Client: Which surface of my target, a DUF995 domain-containing protein from an unclassified Mesorhizobium, does the nanobody cover?

The target is: MAVSGAAHAAAANDKSTAEAGTAAVPTAYELQLLYAGRTWIWKDGAAYFARDNRHLRAWTSGQGTATVAEGRWLVTKDGKMCMELAWRSKSYTGDQHRTCYSHRIQGRNIEQRKDPDGEWYGFKRSPEDPSDEYKKFEAGDTKGAQFEETRKLVDAKN

The starting nanobody is: EVQLVESGGGLVQPGGSLRLSCAASGRTFSKYDTGWFRQAPGKGRELVASIFVKSGNTYYPDSVEGRFTISRDNAKRMVYLQMNSLRAEDTAVYYCAARDSEGYDDEYAYWGQGTQVTVSS

Predicted starting complex, target first:
């Protein structure tokens, strides 16, 4: 869910500031703290961002099709988190693709978008908002069993 | 370029509260991100709270989230850690630390001497 109105007004004001609050993004360290060792949960799937080796594993079972991926994640100095994953199902093995999410700071709020064309939405706001995407994160590998179950379905013989 | 001095440690019963303070001296306190770390005997240092000057956000590991609160007062050059609902496993030496918000990496370059917190019945 994106919040576009506040971002538009902030962009209109930002030309004059040397420390450029409107260009401000979370540092790579702040992004590391937000993602490392946590599970991002979607409808019918999740991804786990491993702390030590930046390993990333993900699964979905939506539409009745079991699909898993493994790869890595990274954060950048310009406010991005990127997932580099190769997805596979029983009938398909994909190439590794990079998908990035951009983050920006608006006052005390962090907003996120899926690159390159996604709309900005609330990621982690202060005070907290129930619609923040960060509410879909849990500490730890909380969906690891679901990943393994899905992987077994993908690897099962017909 | 910043010096940090912690205070406020002590002995407290489980379920109790304690407030740690960190006084900073030196130039440009406002350009440093700050955090609190702890180290129990025989263990490595672990981050327990951080506050970022650019975003204004705070971050906590699960082990203390909801119980610990970091805050700072730039005018007084103070960083605080409010610790509530203390448990025996919170026993450790607590360190205030700072990093340049524009620095190369995620390492904290400046550290206080530490203050002991002991949670015991």
């Amino acid at each position: 869910m994106a919040v576009s109105g506040a971002a538009h007004a902030a962009a209109a004001n930002d030309k004059s500031t040397a420390e450029a609050g409107t260009a401000a993004v979370p540092t790579a360290y702040e992004l590391q703290l937000l993602y490392a060792g946590r599970t991002w949960i979607w409808k019918d799937g999740a991804a786990y961002f491993a702390r030590d080796n930046r390993h990333l594993r993900a699964w979905t079972s939506g539409q009745g099709t079991a699909t898993v991926a493994e790869g890595r994640w990274l954060v950048t100095k310009d406010g991005k988190m990127c997932m580099e994953l190769a997805w596979r199902s029983k009938s398909y093995t994909g190439d590794q693709h990079r998908t990035c999410y951009s983050h920006r700071i608006q006052g005390r709020n962090i907003e996120q978008r899926k690159d390159p064309d996604g709309e900005w939405y609330g990621f982690k706001r202060s005070p907290e908002d129930p619609s923040d995407e960060y509410k879909k994160f849990e500490a730890g590998d909380t969906k690891g069993a679901q990943f393994e179950e899905t992987r077994k379905l993908v690897d099962a013989k017909n | 370029e910043v010096q940090l001095v912690e205070s406020g440690g002590g002995l407290v019963q489980p379920g109790g509260s304690l407030r740690l303070s960190c006084a900073a001296s030196g130039r440009t306190f406002s350009k440093y991100d700050t955090g609190w770390f702890r180290q129990a005997p025989g263990k490595g240092r672990e981050l327990v709270a951080s506050i970022f000057v650019k975003s204004g956000n705070t971050y906590y590991p699960d082990s203390v989230e909801g119980r610990f609160t970091i805050s700072r007062d730039n005018a007084k050059r103070m960083v605080y850690l409010q610790m509530n609902s203390l448990r025996a496993e919170d026993t450790a030496v607590y360190y205030c630390a700072a990093r340049d918000s524009e620095g190369y990496d995620d390492e904290y370059a400046y550290w206080g001497q530490g203050t002991q917190v002991t949670v015991s019945s």

Consultant: It covers a helical stretch bearing target Y29, E30 and L33, plus nearby strands and loops around I105 and R108. Numbering is sequential along each chain, with no antibody scheme. Every structure and binding verdict here comes from computation rather than experiment. Each trial is compared with the parent sequence, meaning the best design so far.

Client: The first trial is F to L at position 52, in CDR2. The binder's phenylalanine rests against target Y29, E30 and L33.

Consultant: Predicted binding is weaker, and no reliable pose emerges. Leucine is still hydrophobic, but probably cannot cover the helix as a broad, flat ring does.

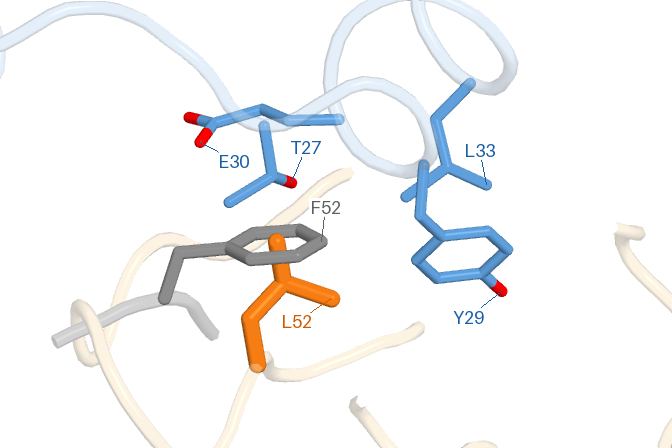
F to L at position 52 near target Y29, E30 and L33, with the old side chain gray, the new one orange and target residues blue. Throughout, dashed lines are the polar contacts of just the one model drawn; the discussion ignores those that don't recur across predictions.

Client: What about T to S at position 28, T to N at position 34 and N to L at position 57? Neither CDR1 threonine has a lasting contact, while binder N57 grazes target E30, R108, I110, K124 and S126.

Consultant: The set is computed to be unfavorable. Its placement is uncertain, and this trial alone cannot assign blame.

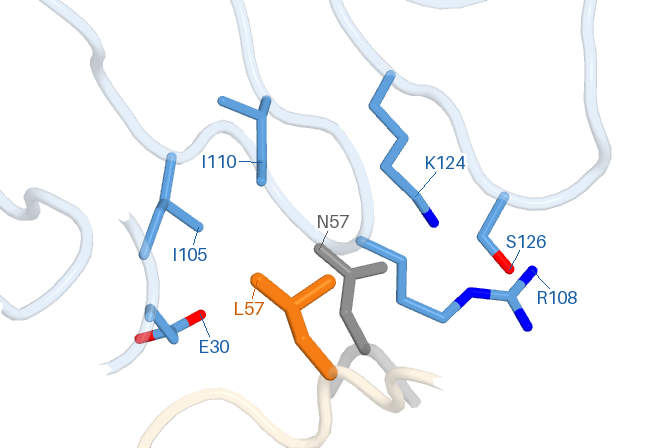
N to L at position 57, with target E30, R108, I110 and K124.

Client: Next come S to K at position 55, D to S at position 106 and Y to F at position 108. Binder S55 hydrogen-bonds to target E30 and touches I105; the other two, in CDR3, lean on target Y29.

Consultant: Predicted binding is much weaker, with no dependable pose. Lysine may crowd the serine's site, but the surroundings of Y29 change too.

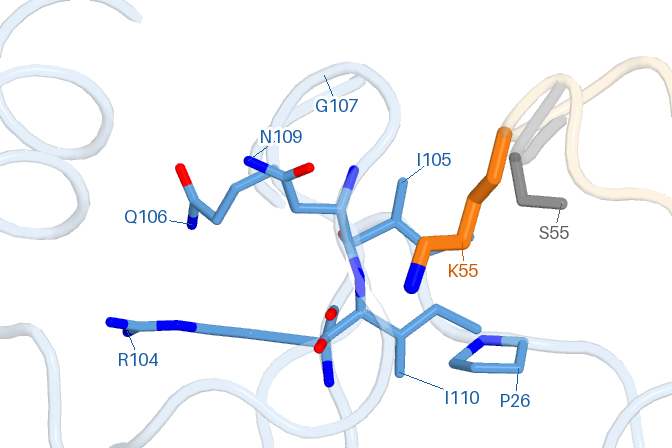
S to K at position 55, laid onto the parent pose near target I105 and I110.

Client: And N to S at position 57, Y to N at position 59 and S to H at position 101? Binder N57 has only glancing contacts, Y59 lies against target L33, and S101 brushes target T27.

Consultant: These are predicted to destabilize the complex greatly, leaving its arrangement unclear. Losing the ring over L33 is a plausible cause, though it is not isolated.

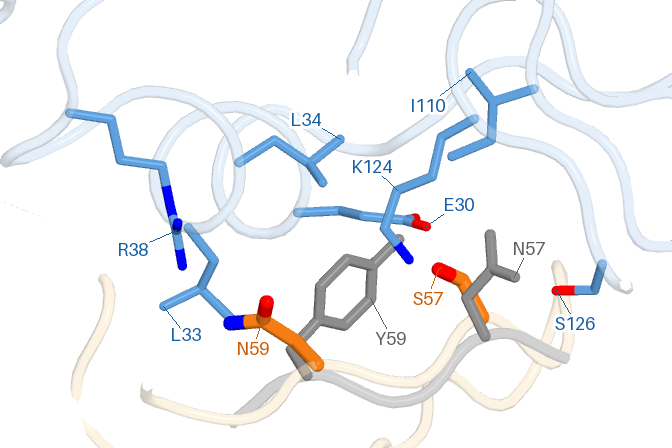
N to S at position 57 and Y to N at position 59, near target E30, L33 and K124.

Client: What does N to L at position 57 do alone, replacing the asparagine that skims target E30, K124 and their neighbors?

Consultant: It gives weaker predicted binding and no trustworthy pose. In this parent sequence, then, leucine lowers the prediction without the CDR1 mutations. Such light contacts do not explain why.

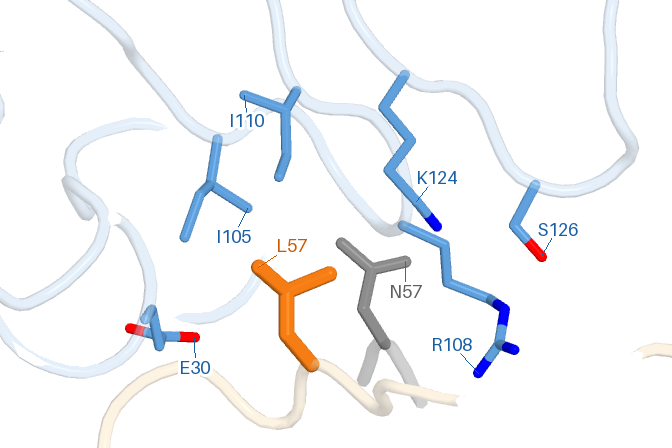
N to L at position 57, among target E30, I105, I110 and K124.

Client: Consider S to R at position 55, D to T at position 106 and Y to N at position 108. The serine meets target E30 and I105, and the other two meet Y29.

Consultant: That combination is computed to be highly unfavorable, and the binder finds no settled placement. Again, crowding at position 55 and lost packing on Y29 could both contribute.

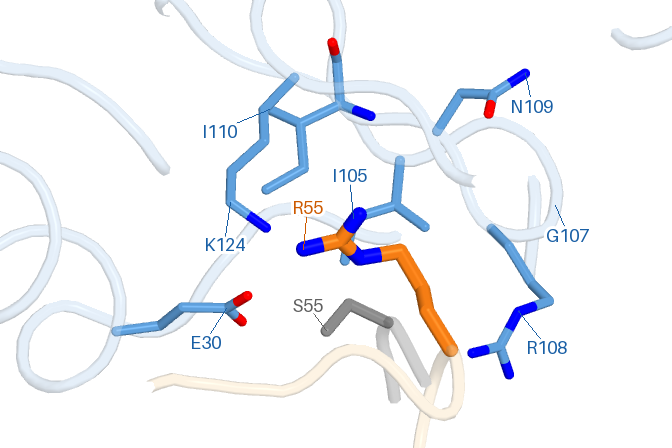
S to R at position 55, overlaid on the parent pose by target E30, I105 and R108.

Client: How about K to R at position 54, N to R at position 57 and E to R at position 107? Binder K54 grazes target V25, T27 and I105, N57 is lightly engaged, and E107 has no stable partner.

Consultant: Predicted binding becomes far weaker, without a credible pose. Added positive charge near target R108 and K124 might be repelled, but no single arginine can be blamed.

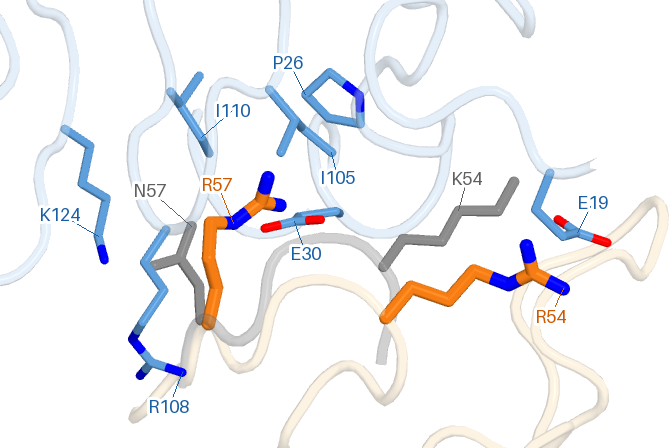
N to R at position 57 and K to R at position 54, laid onto the parent pose near target E30, R108 and K124.

Client: Take S to T at position 55 alone, where the hydroxyl bonds to target E30 beside I105.

Consultant: The mutation is predicted to destabilize the complex, and the pose is uncertain. Threonine retains a hydroxyl, so its extra methyl group may be too much for this site.

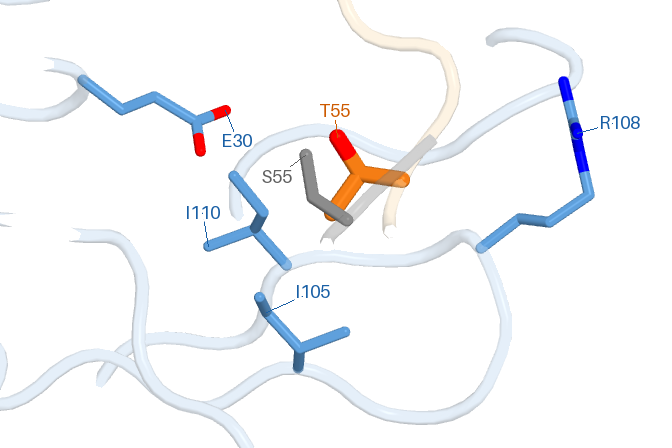
S to T at position 55, beside target E30 and I105.

Client: What of Y to F at position 59, whose ring sits on target L33?

Consultant: Predicted binding is about the same, and the parent sequence stays. Phenylalanine still covers L33, although binder G56 loses its backbone hydrogen bond to target R108. The tyrosine hydroxyl appears dispensable.

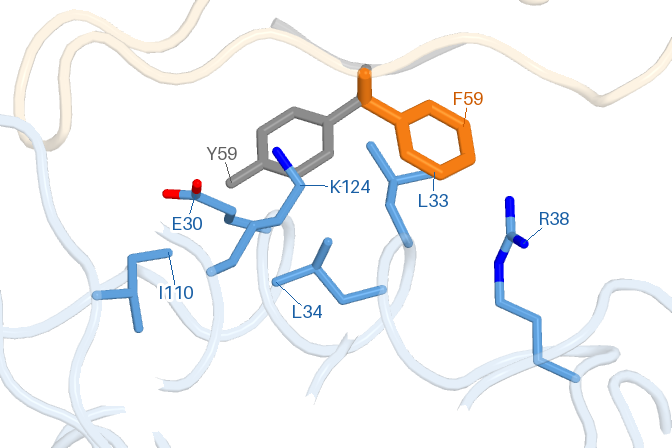
Y to F at position 59, near target L33 and L34.

Client: And S to L at position 55, replacing the serine against target E30 and I105?

Consultant: This is computed to be unfavorable, with no convincing pose. Leucine adds bulk and cannot hydrogen-bond to E30. Together with threonine, it suggests a site suited to something very small and polar.

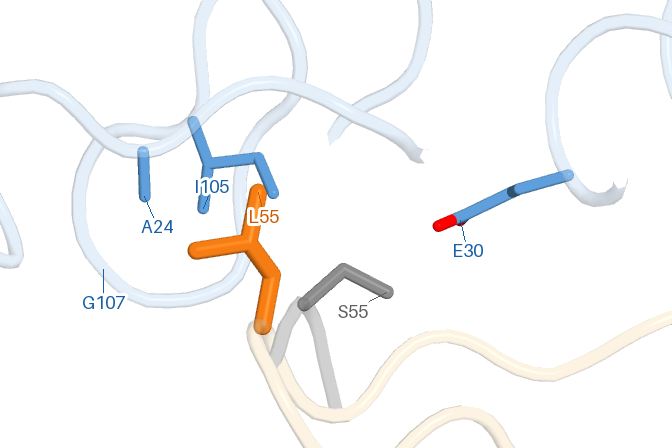
S to L at position 55, overlaid on the parent pose near target E30 and I105.

Client: Now F to R at position 52, S to N at position 55 and R to V at position 99. Binder F52 covers target Y29, E30 and L33, S55 bonds to E30, and R99 rests on Y29.

Consultant: Much weaker binding is predicted, and the arrangement is unresolved. All three mutations alter contacts with the helix, so their shares cannot be separated.

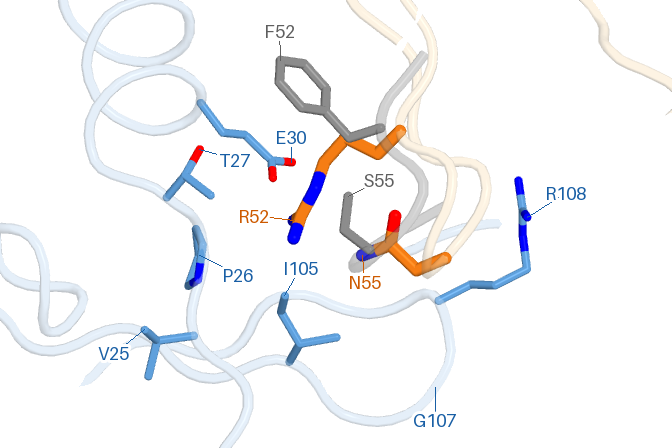
F to R at position 52 and S to N at position 55, laid onto the parent pose near target T27, E30 and I105.

Client: What happens with G to H at position 56? The glycine's backbone hydrogen-bonds to target R108.

Consultant: Predicted binding is stronger, and this becomes the parent sequence. Histidine lies against R108, and binder N57 now packs against target I110. The ring probably offers the arginine a surface that glycine lacks.

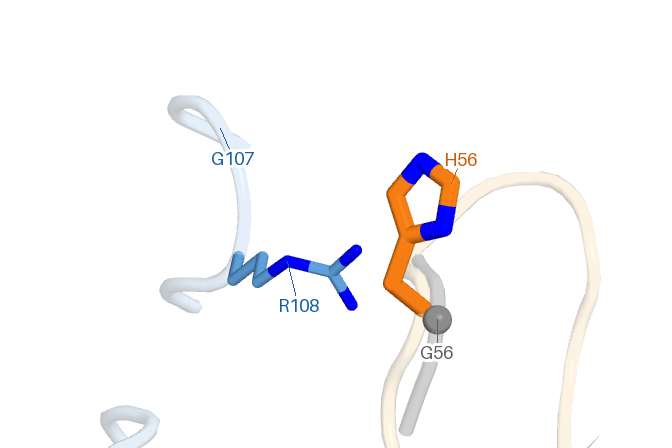
G to H at position 56, beside target G107 and R108.

Client: With H56 in place, consider N to L at position 57, G to S at position 103 and Y to D at position 104. Binder N57 now hydrogen-bonds to target E30 and K124 and touches I110. G103 has no regular partner, and Y104 leans on target K77.

Consultant: The trio is predicted to stabilize the complex, and all three carry forward. L57 nestles against target I105, R108 and I110, S103 stays unengaged, and D104 forms a salt bridge with K77. Binder D62 gains a salt bridge to target R38, while binder T58 loses a backbone hydrogen bond to K124. Charge pairing and hydrophobic packing may both help. Leucine alone was computed to be unfavorable earlier, so either its context matters or its companions outweigh it.

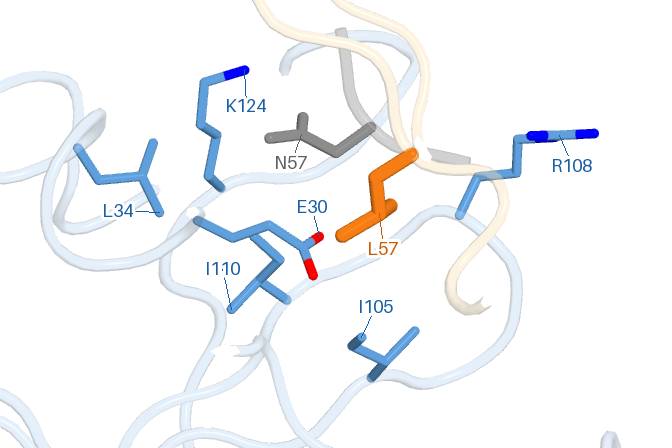
N to L at position 57, among target I105, R108, I110 and K124.

Client: What about K to R at position 54 alone? In this parent sequence the lysine makes no consistent contact.

Consultant: It is computed to be favorable and is kept. R54 forms a salt bridge with target E30, hydrogen-bonds to the V25 backbone and touches I105. Binder S55 gains contact with I110 as L57 loses it, and the D62 bridge to R38 disappears. Arginine's broad charged tip can plausibly span partners that lysine cannot. The earlier arginine trio evidently said little about this mutation alone.

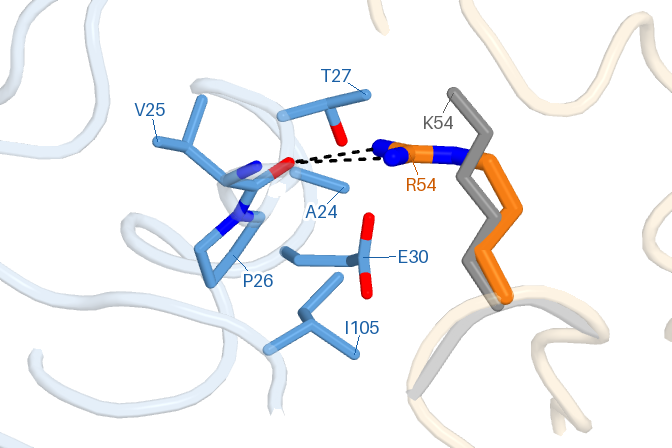
K to R at position 54 near target V25, E30 and I105, with the old binder laid onto the new pose.

Client: Next is D to Q at position 104. The aspartate now touches target A28 and K77 and hydrogen-bonds to the A28 backbone, while its own backbone bonds to that of Y29.

Consultant: Predicted binding is essentially unchanged, so D104 stays. Glutamine preserves the hydrogen bonds and rests against target T27 and K77. Here, polar bonding seems to matter more than negative charge.

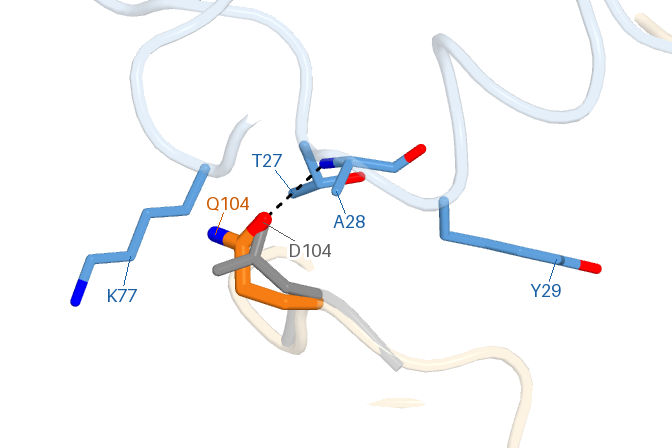
D to Q at position 104, with target T27, A28, Y29 and K77.

Client: And Y to I at position 59, E to Y at position 102 and D to V at position 104? Binder Y59 covers target L33, E102 brushes T27, and D104 engages A28, Y29 and K77.

Consultant: These are predicted to destabilize the complex severely. The pose shifts: I59 meets target L33 and L34, while Y102 and V104 find no steady partners. Binder L47, L57 and D62 gain contacts with target L33, I110 and A139, respectively, but R54 loses its bonds to V25 and E30, and S55 leaves I110. The lost polar anchors probably outweigh the new packing, though no mutation is isolated.

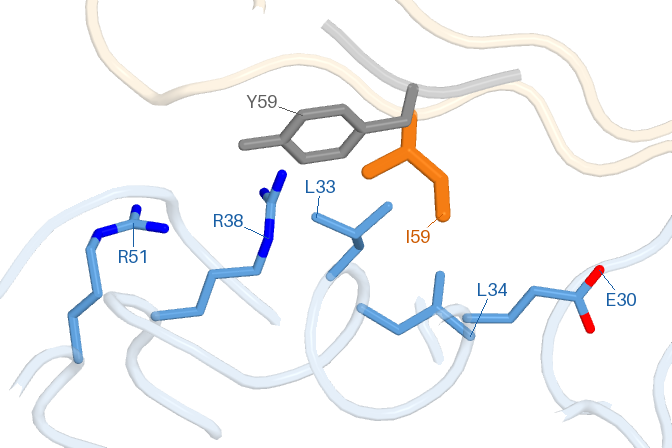
Y to I at position 59, near target L33, L34 and R38.

Client: Which design is best overall?

Consultant: The one carrying R54, H56, L57, S103 and D104. Its predicted binding is far stronger than the starting design's, with a confidently modelled interface.

Its sequence is: EVQLVESGGGLVQPGGSLRLSCAASGRTFSKYDTGWFRQAPGKGRELVASIFVRSHLTYYPDSVEGRFTISRDNAKRMVYLQMNSLRAEDTAVYYCAARDSESDDDEYAYWGQGTQVTVSS

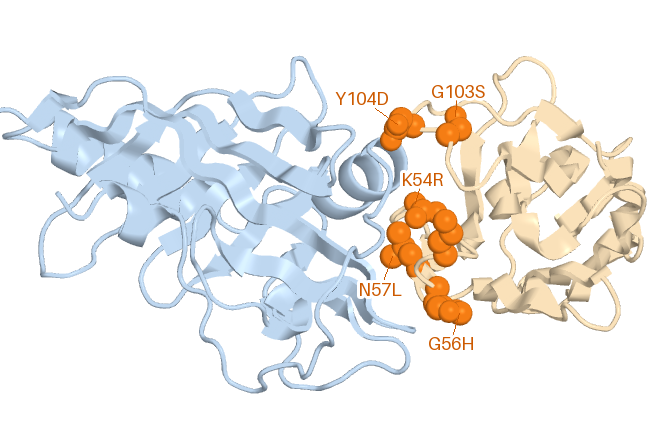
The final complex, with the target pale blue, the binder pale orange and side chains that differ from the start as orange spheres.

Client: So what does this target want from a binder?

Consultant: The predictions favor aromatic cover on its helix: binder F52 over target Y29, E30 and L33, and tyrosine or phenylalanine at position 59 over L33. Binder R99, D106 and Y108 surround target Y29, though none is tested alone.

Beside target E30, they favor arginine at binder position 54 and a small serine at 55. Histidine at 56 suits target R108, with hydrogen bonds to it and S126 in the final model. Binder L57 ends up against target E30, L34 and K124, but its own benefit is unproven. Position 104 accepts aspartate or glutamine, both able to bond to the backbone at the start of the helix.

The predictions argue against enlarging S55, replacing the ring at 52, and combinations that strip packing from target Y29 or pull binder R54 away from E30.